The target was UDP-N-acetylglucosamine kinase from Erysipelotrichia, or possibly one domain of it. Its site spanned helices and neighbouring loops, where exposed hydrophobic side chains lay among charged ones. All structures and binding outcomes here were computed predictions rather than measurements.

Target sequence: MQRLIIITGDLAAGKSTLAAALSEKLHIPFITKDRLKEIACDIIGFHSRLENRLLSENAVSSMIYFFEQAAKVGQDLIMEANFRSVELLQLKTLADENFYRVVLVVLTGEVNLLYQRYIDRLPSRHIAHQALPLERSFEEFATYIDELRREQLIFTPHEIDMSELDEEEVVNQALDIIYRELGQ

Starting binder: SDLVNSEDDAEDLALLEMYEKQLEAIKKLIRNQNKAMKKFYDEHLPGDGDDEEAYDEYEKMYEKKLKLQKEYVDVALKYNETKERIEKRRRQ

This is the structural model for those sequences.
């Protein structure tokens, strides 16, 4: 059975770095929301918070369309985003219909650490990821993290807390989860 | 054991049919909401983004869509749980 690896979790936790490393080590292609959103933003732009959200919806919808096509040819795939429950439900439907084995990895961290990473990276982040207003207070950030964490995950979650781990340790924990759940 | 499972299956199959109807109804509401939002956007929002009242109204329409999507997920989870319960009984 083909493998679908879903990476989701906290803002600023390093999900895209993990996805890229897993793709290299497992030889499985990956697709990420952030990169698709950046491409769309560079061509179309946005002028409001609402338009920025529509770019996000377009990015995730495009990812789901790509998985649908990959499933027709039995291609393994890694998908990374802050997925909403309705999007995860769509992925579950497609995966079940095409006999995929699925692992959901949830990358989390201490909120204070995540906030510091978020603030430190604002000057160098792609404009697509700088919400309006451009900065959030810690309280606003923590509220947003709480909202993300309340999303129903549809699949059994396998959490990795990155707070005291380096990138290699996070990748190794993810590989251990994938091997345990999907075999080999 | 088969007689008991048959009655439990009948109840759960009735629940699946009910949930399927609910899911279809909510899906239609979401489609209608998307259509209403697109129409509103096309009529009131293209351009410089200087109509704050129109953007506020669109935000409210978007929040209604999110609520409908949450309702869809809630019912879908109940559907899946009921289906799994039937499958588990049939394996025993």
């Amino acid at each position: 059975m083909q493998r679908l690896i879903i990476i989701t979790g906290d803002l600023a936790a390093g999900k895209s770095t993990l996805a890229a490393a897993l793709s290299e080590k497992l030889h499985i292609p990956f697709i990420t929301k952030d990169r698709l959103k950046e491409i769309a933003c560079d061509i179309i732009g946005f002028h409001s918070r609402l338009e920025n959200r529509l770019l996000s919806e377009n990015a995730v919808s495009s990812m789901i369309y790509f998985f649908e096509q990959a499933a027709k040819v039995g291609q393994d795939l890694i998908m990374e985003a802050n997925f909403r429950s309705v999007e995860l439900l769509q992925l579950k439907t497609l995966a079940d219909e095409n006999f995929y084995r699925v692992v959901l990895v949830v990358l989390t961290g201490e909120v204070n650490l995540l906030y510091q990473r978020y603030i430190d990276r604002l000057p160098s982040r792609h404009i697509a990821h700088q919400a309006l207003p451009l900065e959030r207070s810690f309280e606003e950030f923590a509220t947003y993290i709480d909202e993300l964490r309340r999303e129903q995950l549809i699949f059994t979650p396998h959490e990795i807390d990155m707070s005291e781990l380096d990138e290699e340790e996070v990748v190794n924990q993810a590989l251990d989860i994938i091997y345990r759940e999907l075999g080999q | 054991s088969d007689l008991v499972n048959s009655e439990d299956d009948a109840e759960d199959l009735a629940l699946l049919e009910m949930y399927e109807k609910q899911l279809e109804a909510i899906k239609k509401l979401i489609r209608n909401q998307n259509k209403a939002m697109k129409k509103f956007y096309d009529e009131h929002l293209p351009g410089d983004g200087d109509d704050e009242e129109a953007y506020d109204e669109y935000e409210k329409m978007y929040e209604k869509k999110l609520k409908l999507q949450k309702e869809y997920v809630d019912v879908a989870l109940k559907y899946n749980e009921t289906k799994e319960r039937i499958e588990k009984r049939r394996r025993q």

The binder was a 92-residue minibinder that met the target with its second helix. Binder Y55 and Y58 lay against target L50, while binder Y72, V73 and A76 covered the patch around target V86 and L89. Each trial made substitutions in the best binder so far, called the reference.

In trial 1, the Y58D variant was compared with the starting reference, and its predicted binding was judged better. The tyrosine had rested on target L50. The aspartate kept that contact and added a salt bridge to target R53, which lost its bridge to binder E59. The pose shifted, bringing binder Y41, in the first helix, onto target L50 and E51. Both the charge pairing and the new seating may have helped. Y58D was carried forward.

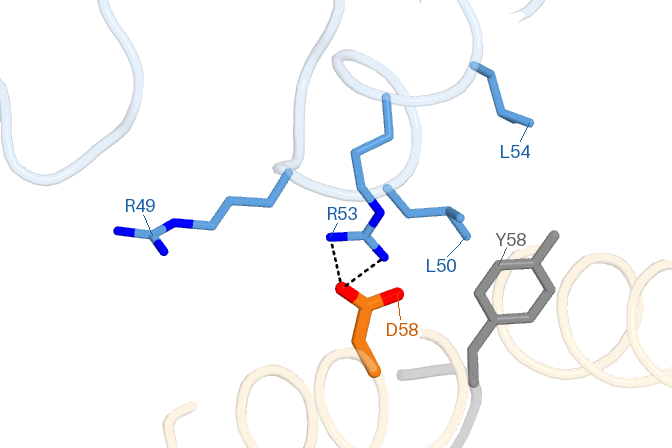
Y58D near target L50 and R53, with the old side chain gray, the new one orange and target residues blue. Dashes in these pictures mark polar contacts in a single prediction; the text follows the consensus of the predictions, so the two can differ.

In trial 2, the Y55L+D58N+E59K variant's predicted affinity was far lower than the reference's. Binder Y55 had hydrogen-bonded to target R49, D58 had paired with target R53, and E59 had grazed that same arginine. The variant could not be placed reliably, so its contacts were unknown. Losing acids and adding a lysine beside an arginine was plausibly costly, as was losing the tyrosine.

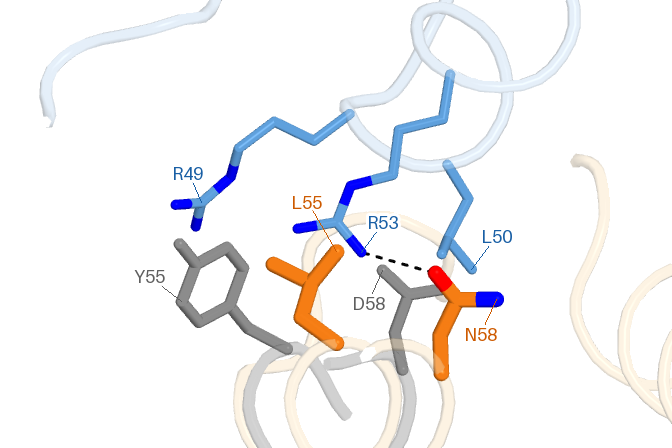
D58N and Y55L near target R49, L50 and R53.

In trial 3, M18K+Q69E+R91A was predicted to leave affinity essentially unaltered. Binder positions 18 and 91 made no lasting target contact with either side chain. At 69, in the second helix, a hydrogen bond to target R84 became a salt bridge, and packing against target V86 remained. The reference stayed as it was.

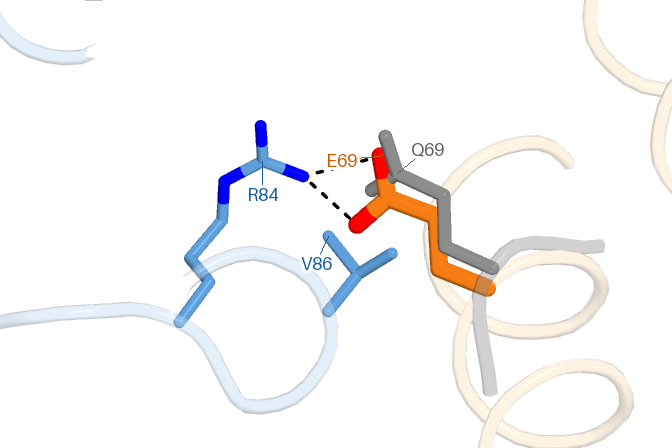
Q69E beside target R84 and V86.

In trial 4, Q69E+N80F was weighed against the reference, and its modelled binding came out better. Binder E69 again paired with target R84. Further along the helix, N80 had only brushed target L89, whereas the larger, nonpolar phenylalanine lay against both L89 and K92. Since Q69E had brought no gain in trial 3, the ring was the likelier contributor, though it was never tested alone. Both substitutions were kept, although binder K65 lost its bridge to target E57.

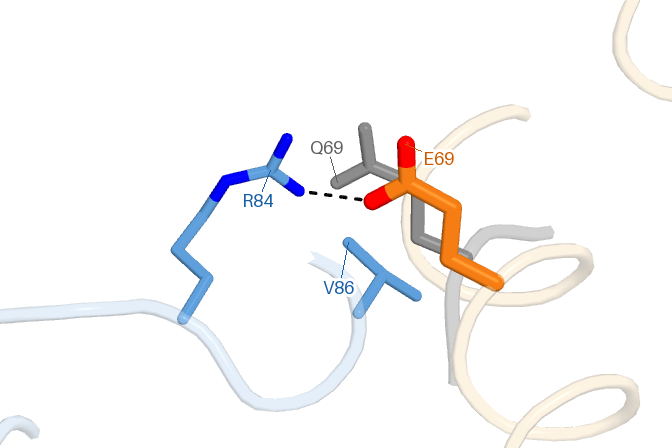
Q69E with target R84 and V86.

In trial 5, the G49R variant's computed affinity seemed about the same as the reference's. This glycine, in the loop between the binder's helices, had made no regular contact. The arginine packed against target H47, hydrogen-bonded to it and formed a salt bridge with target E51. Exposed polar contacts may repay little more than the cost of displacing water and ordering a flexible side chain. The substitution was set aside.

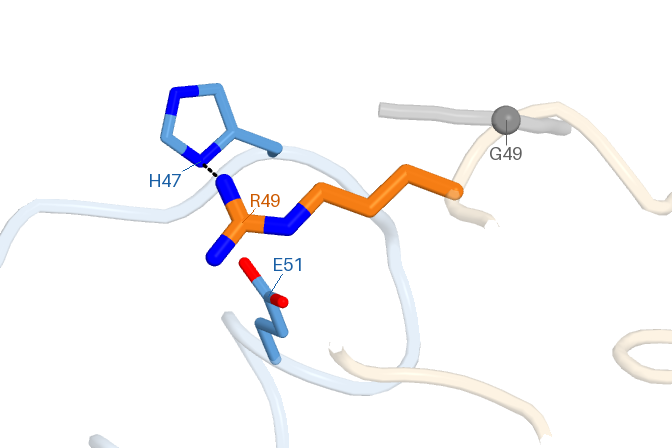
G49R near target H47 and E51.

In trial 6, Y55D+E69R+L77I caused a large drop in predicted affinity. In the reference, binder Y55 lay on target S48 and L50, E69 paired with target R84, and L77 touched target I154. No dependable pose emerged for the variant. Removing an aromatic ring and setting arginine against arginine were both more drastic than exchanging leucine for isoleucine, but their effects could not be separated.

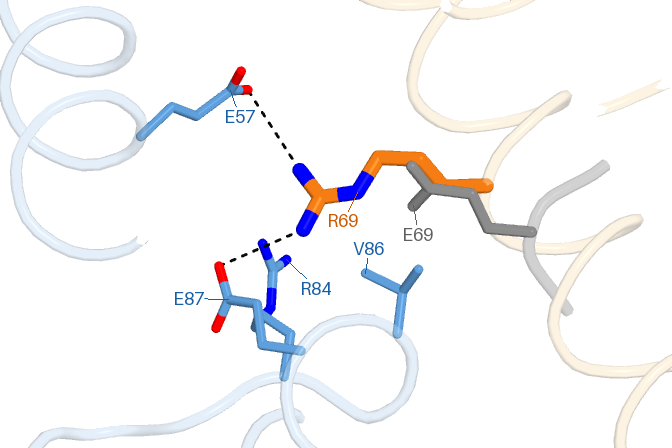
E69R amid target E57, R84, V86 and E87.

In trial 7, M37Q+E69Y was set against the reference, and its predicted binding was judged far worse. Binder position 37, in the first helix, lost a faint contact with target R53. Y69 still covered target V86 but could not supply the salt bridge to R84. The pose moved, and binder Y55 left target S48 and L50 for R49. The acid at 69 may therefore have helped hold the helix in register.

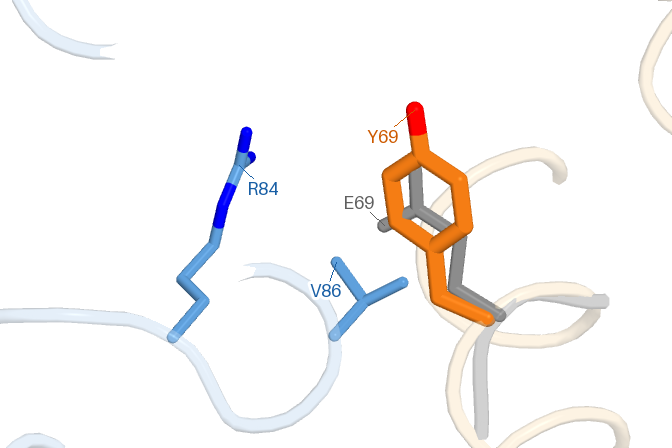
E69Y beside target R84 and V86.

In trial 8, the L23M+A76G variant's expected affinity was higher than the reference's. Binder A76 had packed against target L89, which the glycine only grazed, and M23 newly reached the edge of that leucine from the first helix. Elsewhere, binder K65 regained its bridge to target E57, and binder F80 met target D96. Glycine usually destabilizes a helix, but removing a methyl group may have let this one settle differently. Both substitutions entered the reference.

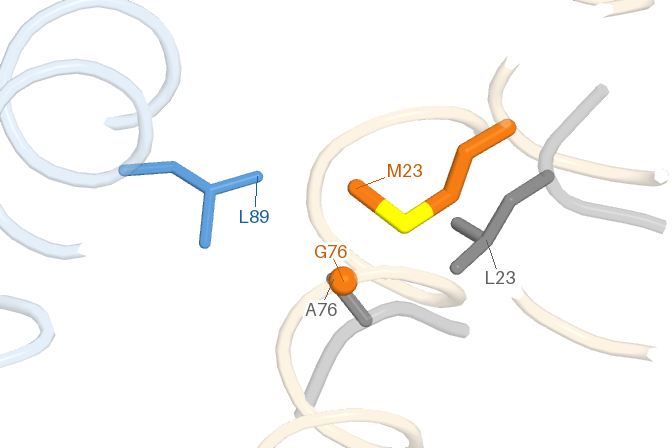
A76G and L23M around target L89.

In trial 9, E69R+D74S+E84R sharply decreased predicted affinity. Binder R69 found a salt bridge with target E87 but gave up target R84 and V86. Binder positions 74 and 84 lost only marginal contacts, with target Q152 and K92 respectively. Position 69 was the main suspect, suggesting that a new salt bridge need not compensate for the one it displaces.

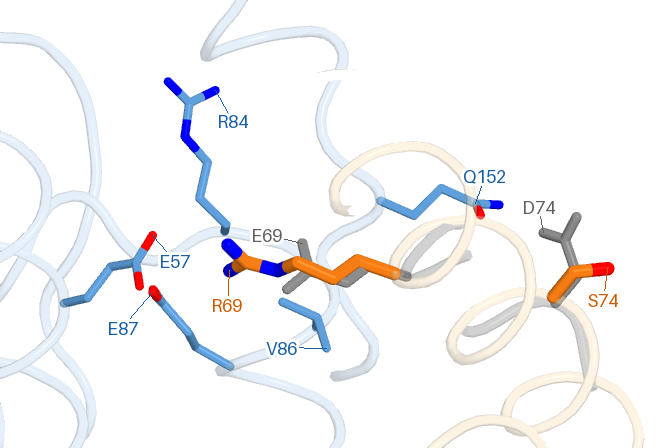
E69R and D74S with target R84, V86, E87 and Q152.

In trial 10, D58Y+L77Y+K83Y was assessed against the reference, and its computed binding was worse. Binder Y58 kept target L50 but lost the bridge to R53, undoing the substitution of trial 1. Y77 still lay on target I154, while Y83 lost the lysine's salt bridge to target D96. The larger rings found no new partners to make up for the missing charge pairs.

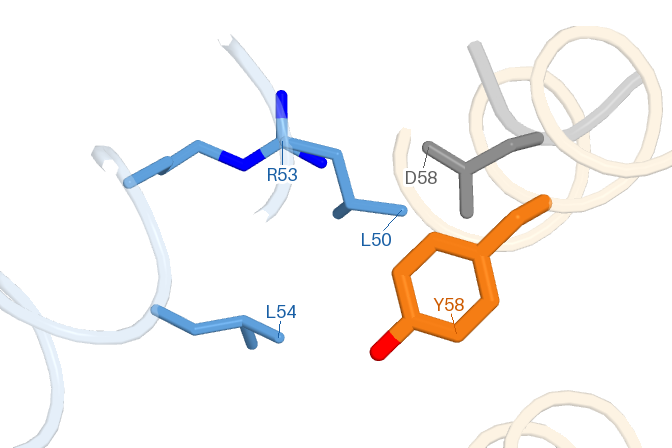
D58Y near target L50, R53 and L54.

In trial 11, the Y62D+E87Y variant's predicted affinity was lower than the reference's. Binder Y62, in the second helix, had packed against target R53, and the aspartate formed a salt bridge with it instead. Binder Y87 removed a like-charge approach to target D96. Both changes looked electrostatically favorable, so the lost packing at 62 was a possible cause.

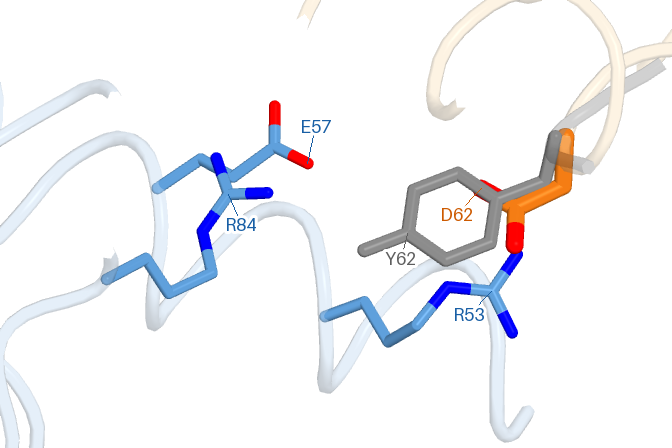
Y62D with target R53, E57 and R84.

In trial 12, Y62R+E87K made little difference to modelled affinity. Binder R62 brought positive charge close to target R53 but still packed against it, and K87 had no persistent target contact. Read with trial 11, this suggested that a long side chain at 62 mattered more than its charge, although the accompanying substitutions differed. The reference was retained.

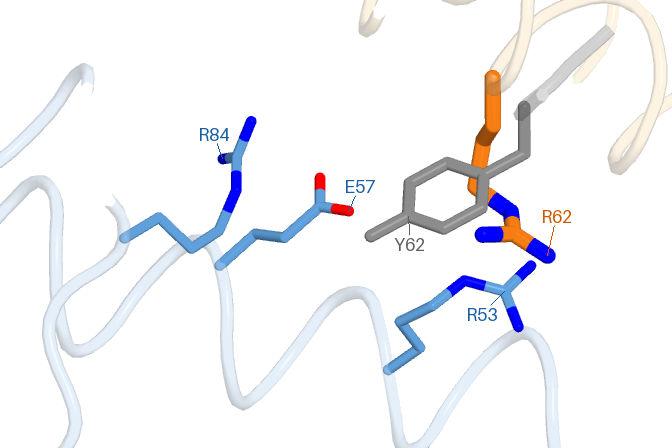
Y62R with target R53, E57 and R84.

In trial 13, D74N+E84R was compared with the reference, and its predicted binding was judged equivalent. Binder N74 skimmed target Q152 as the aspartate had, and binder R84 lost a slight contact with target K92. Neither was adopted. Tolerance of E84R here strengthened the case against E69R in trial 9.

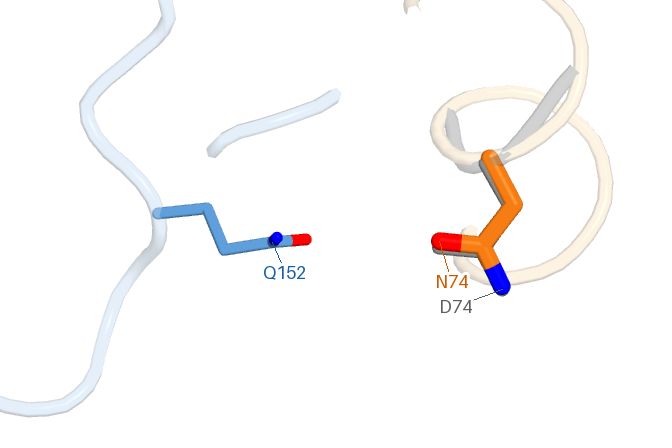
D74N near target Q152.

In trial 14, the Y41M+K65R variant's expected affinity appeared to match the reference's. Binder M41 gave up the tyrosine's packing and hydrogen bond with target E51 but lay against target L50 and L54. Binder R65 preserved the bridge to target E57 while approaching the like charge of target R84. Gains and losses may have balanced, and the reference stood.

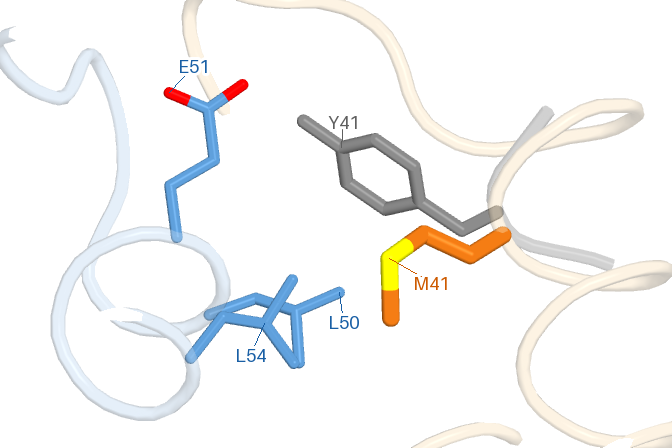
Y41M among target L50, E51 and L54.

In trial 15, G49R+L77I+K88A increased predicted affinity. Binder R49 reached from its loop onto target H47, I77 took over the leucine's contact with target I154, and position 88 remained clear of the target. G49R alone had been neutral on an earlier reference, so a better fit of the branched isoleucine was possible, but the contacts did not settle the cause. All three substitutions were carried forward.

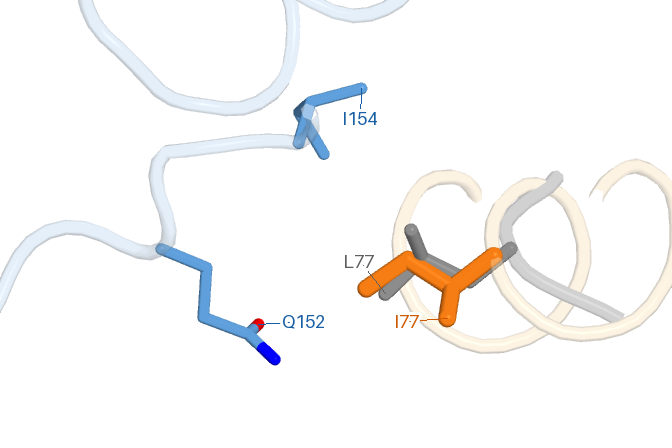
L77I near target Q152 and I154.

In trial 16, L66Y was evaluated against the reference, and its modelled binding was worse. The leucine, in the second helix, had lightly touched target R84, and the tyrosine added only a glancing contact with target E151. Further away, binder Y55 slid from target S48 and L50 to R49, and binder Y41 lost its hydrogen bond to target E51. The bulkier ring apparently disturbed the seating of the binder.

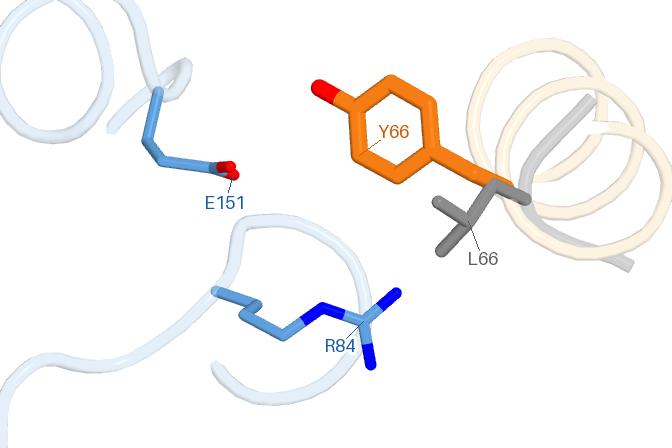
L66Y near target R84 and E151.

In trial 17, the D2N+N5L variant's predicted affinity was about the same as the reference's. Both positions lay near the binder's amino terminus and had no sustained target contact before or after, consistent with the lack of effect. Neither substitution was kept.

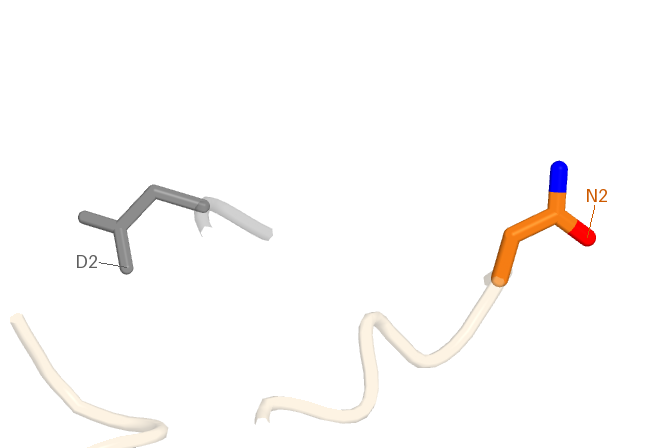
D2N, with the old binder laid onto the new pose and no target residue close enough to be drawn.

The best design was thus the product of trial 15, carrying L23M+G49R+Y58D+Q69E+A76G+L77I+N80F+K88A. It had a confidently modelled interface and was predicted to bind far better than the start.

Final binder: SDLVNSEDDAEDLALLEMYEKQMEAIKKLIRNQNKAMKKFYDEHLPGDRDDEEAYDEDEKMYEKKLKLEKEYVDVGIKYFETKERIEARRRQ

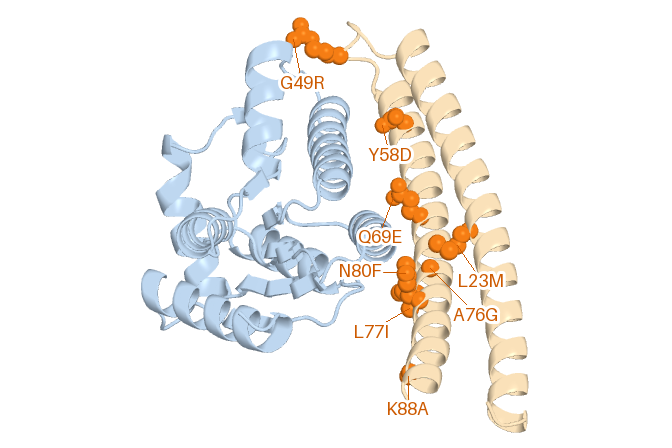
The final complex, with the target pale blue, the binder pale orange and side chains differing from the start as orange spheres.

Overall, the predictions favored a helix combining nonpolar packing with well-placed charges. Acids at binder 58 and 69 faced target R53 and R84, and a lysine at 83 faced target D96. Around target L50, the preferred design had tyrosine at binder 55 and tyrosine at 41, where methionine also seemed acceptable. A long side chain at 62 covered target R53. Binder Y72, V73 and F80 covered the patch around target V86 and L89, with glycine accommodated at 76 and isoleucine at 77 against target I154.

The predictions disfavored tyrosine at binder 58 or 66. They also went against variants with arginine or tyrosine at 69, aspartate at 62, or no ring at 55 or lysine at 83, though those changes always came with others. An added salt bridge was no guarantee of better predicted binding, especially where packing was given up to make it.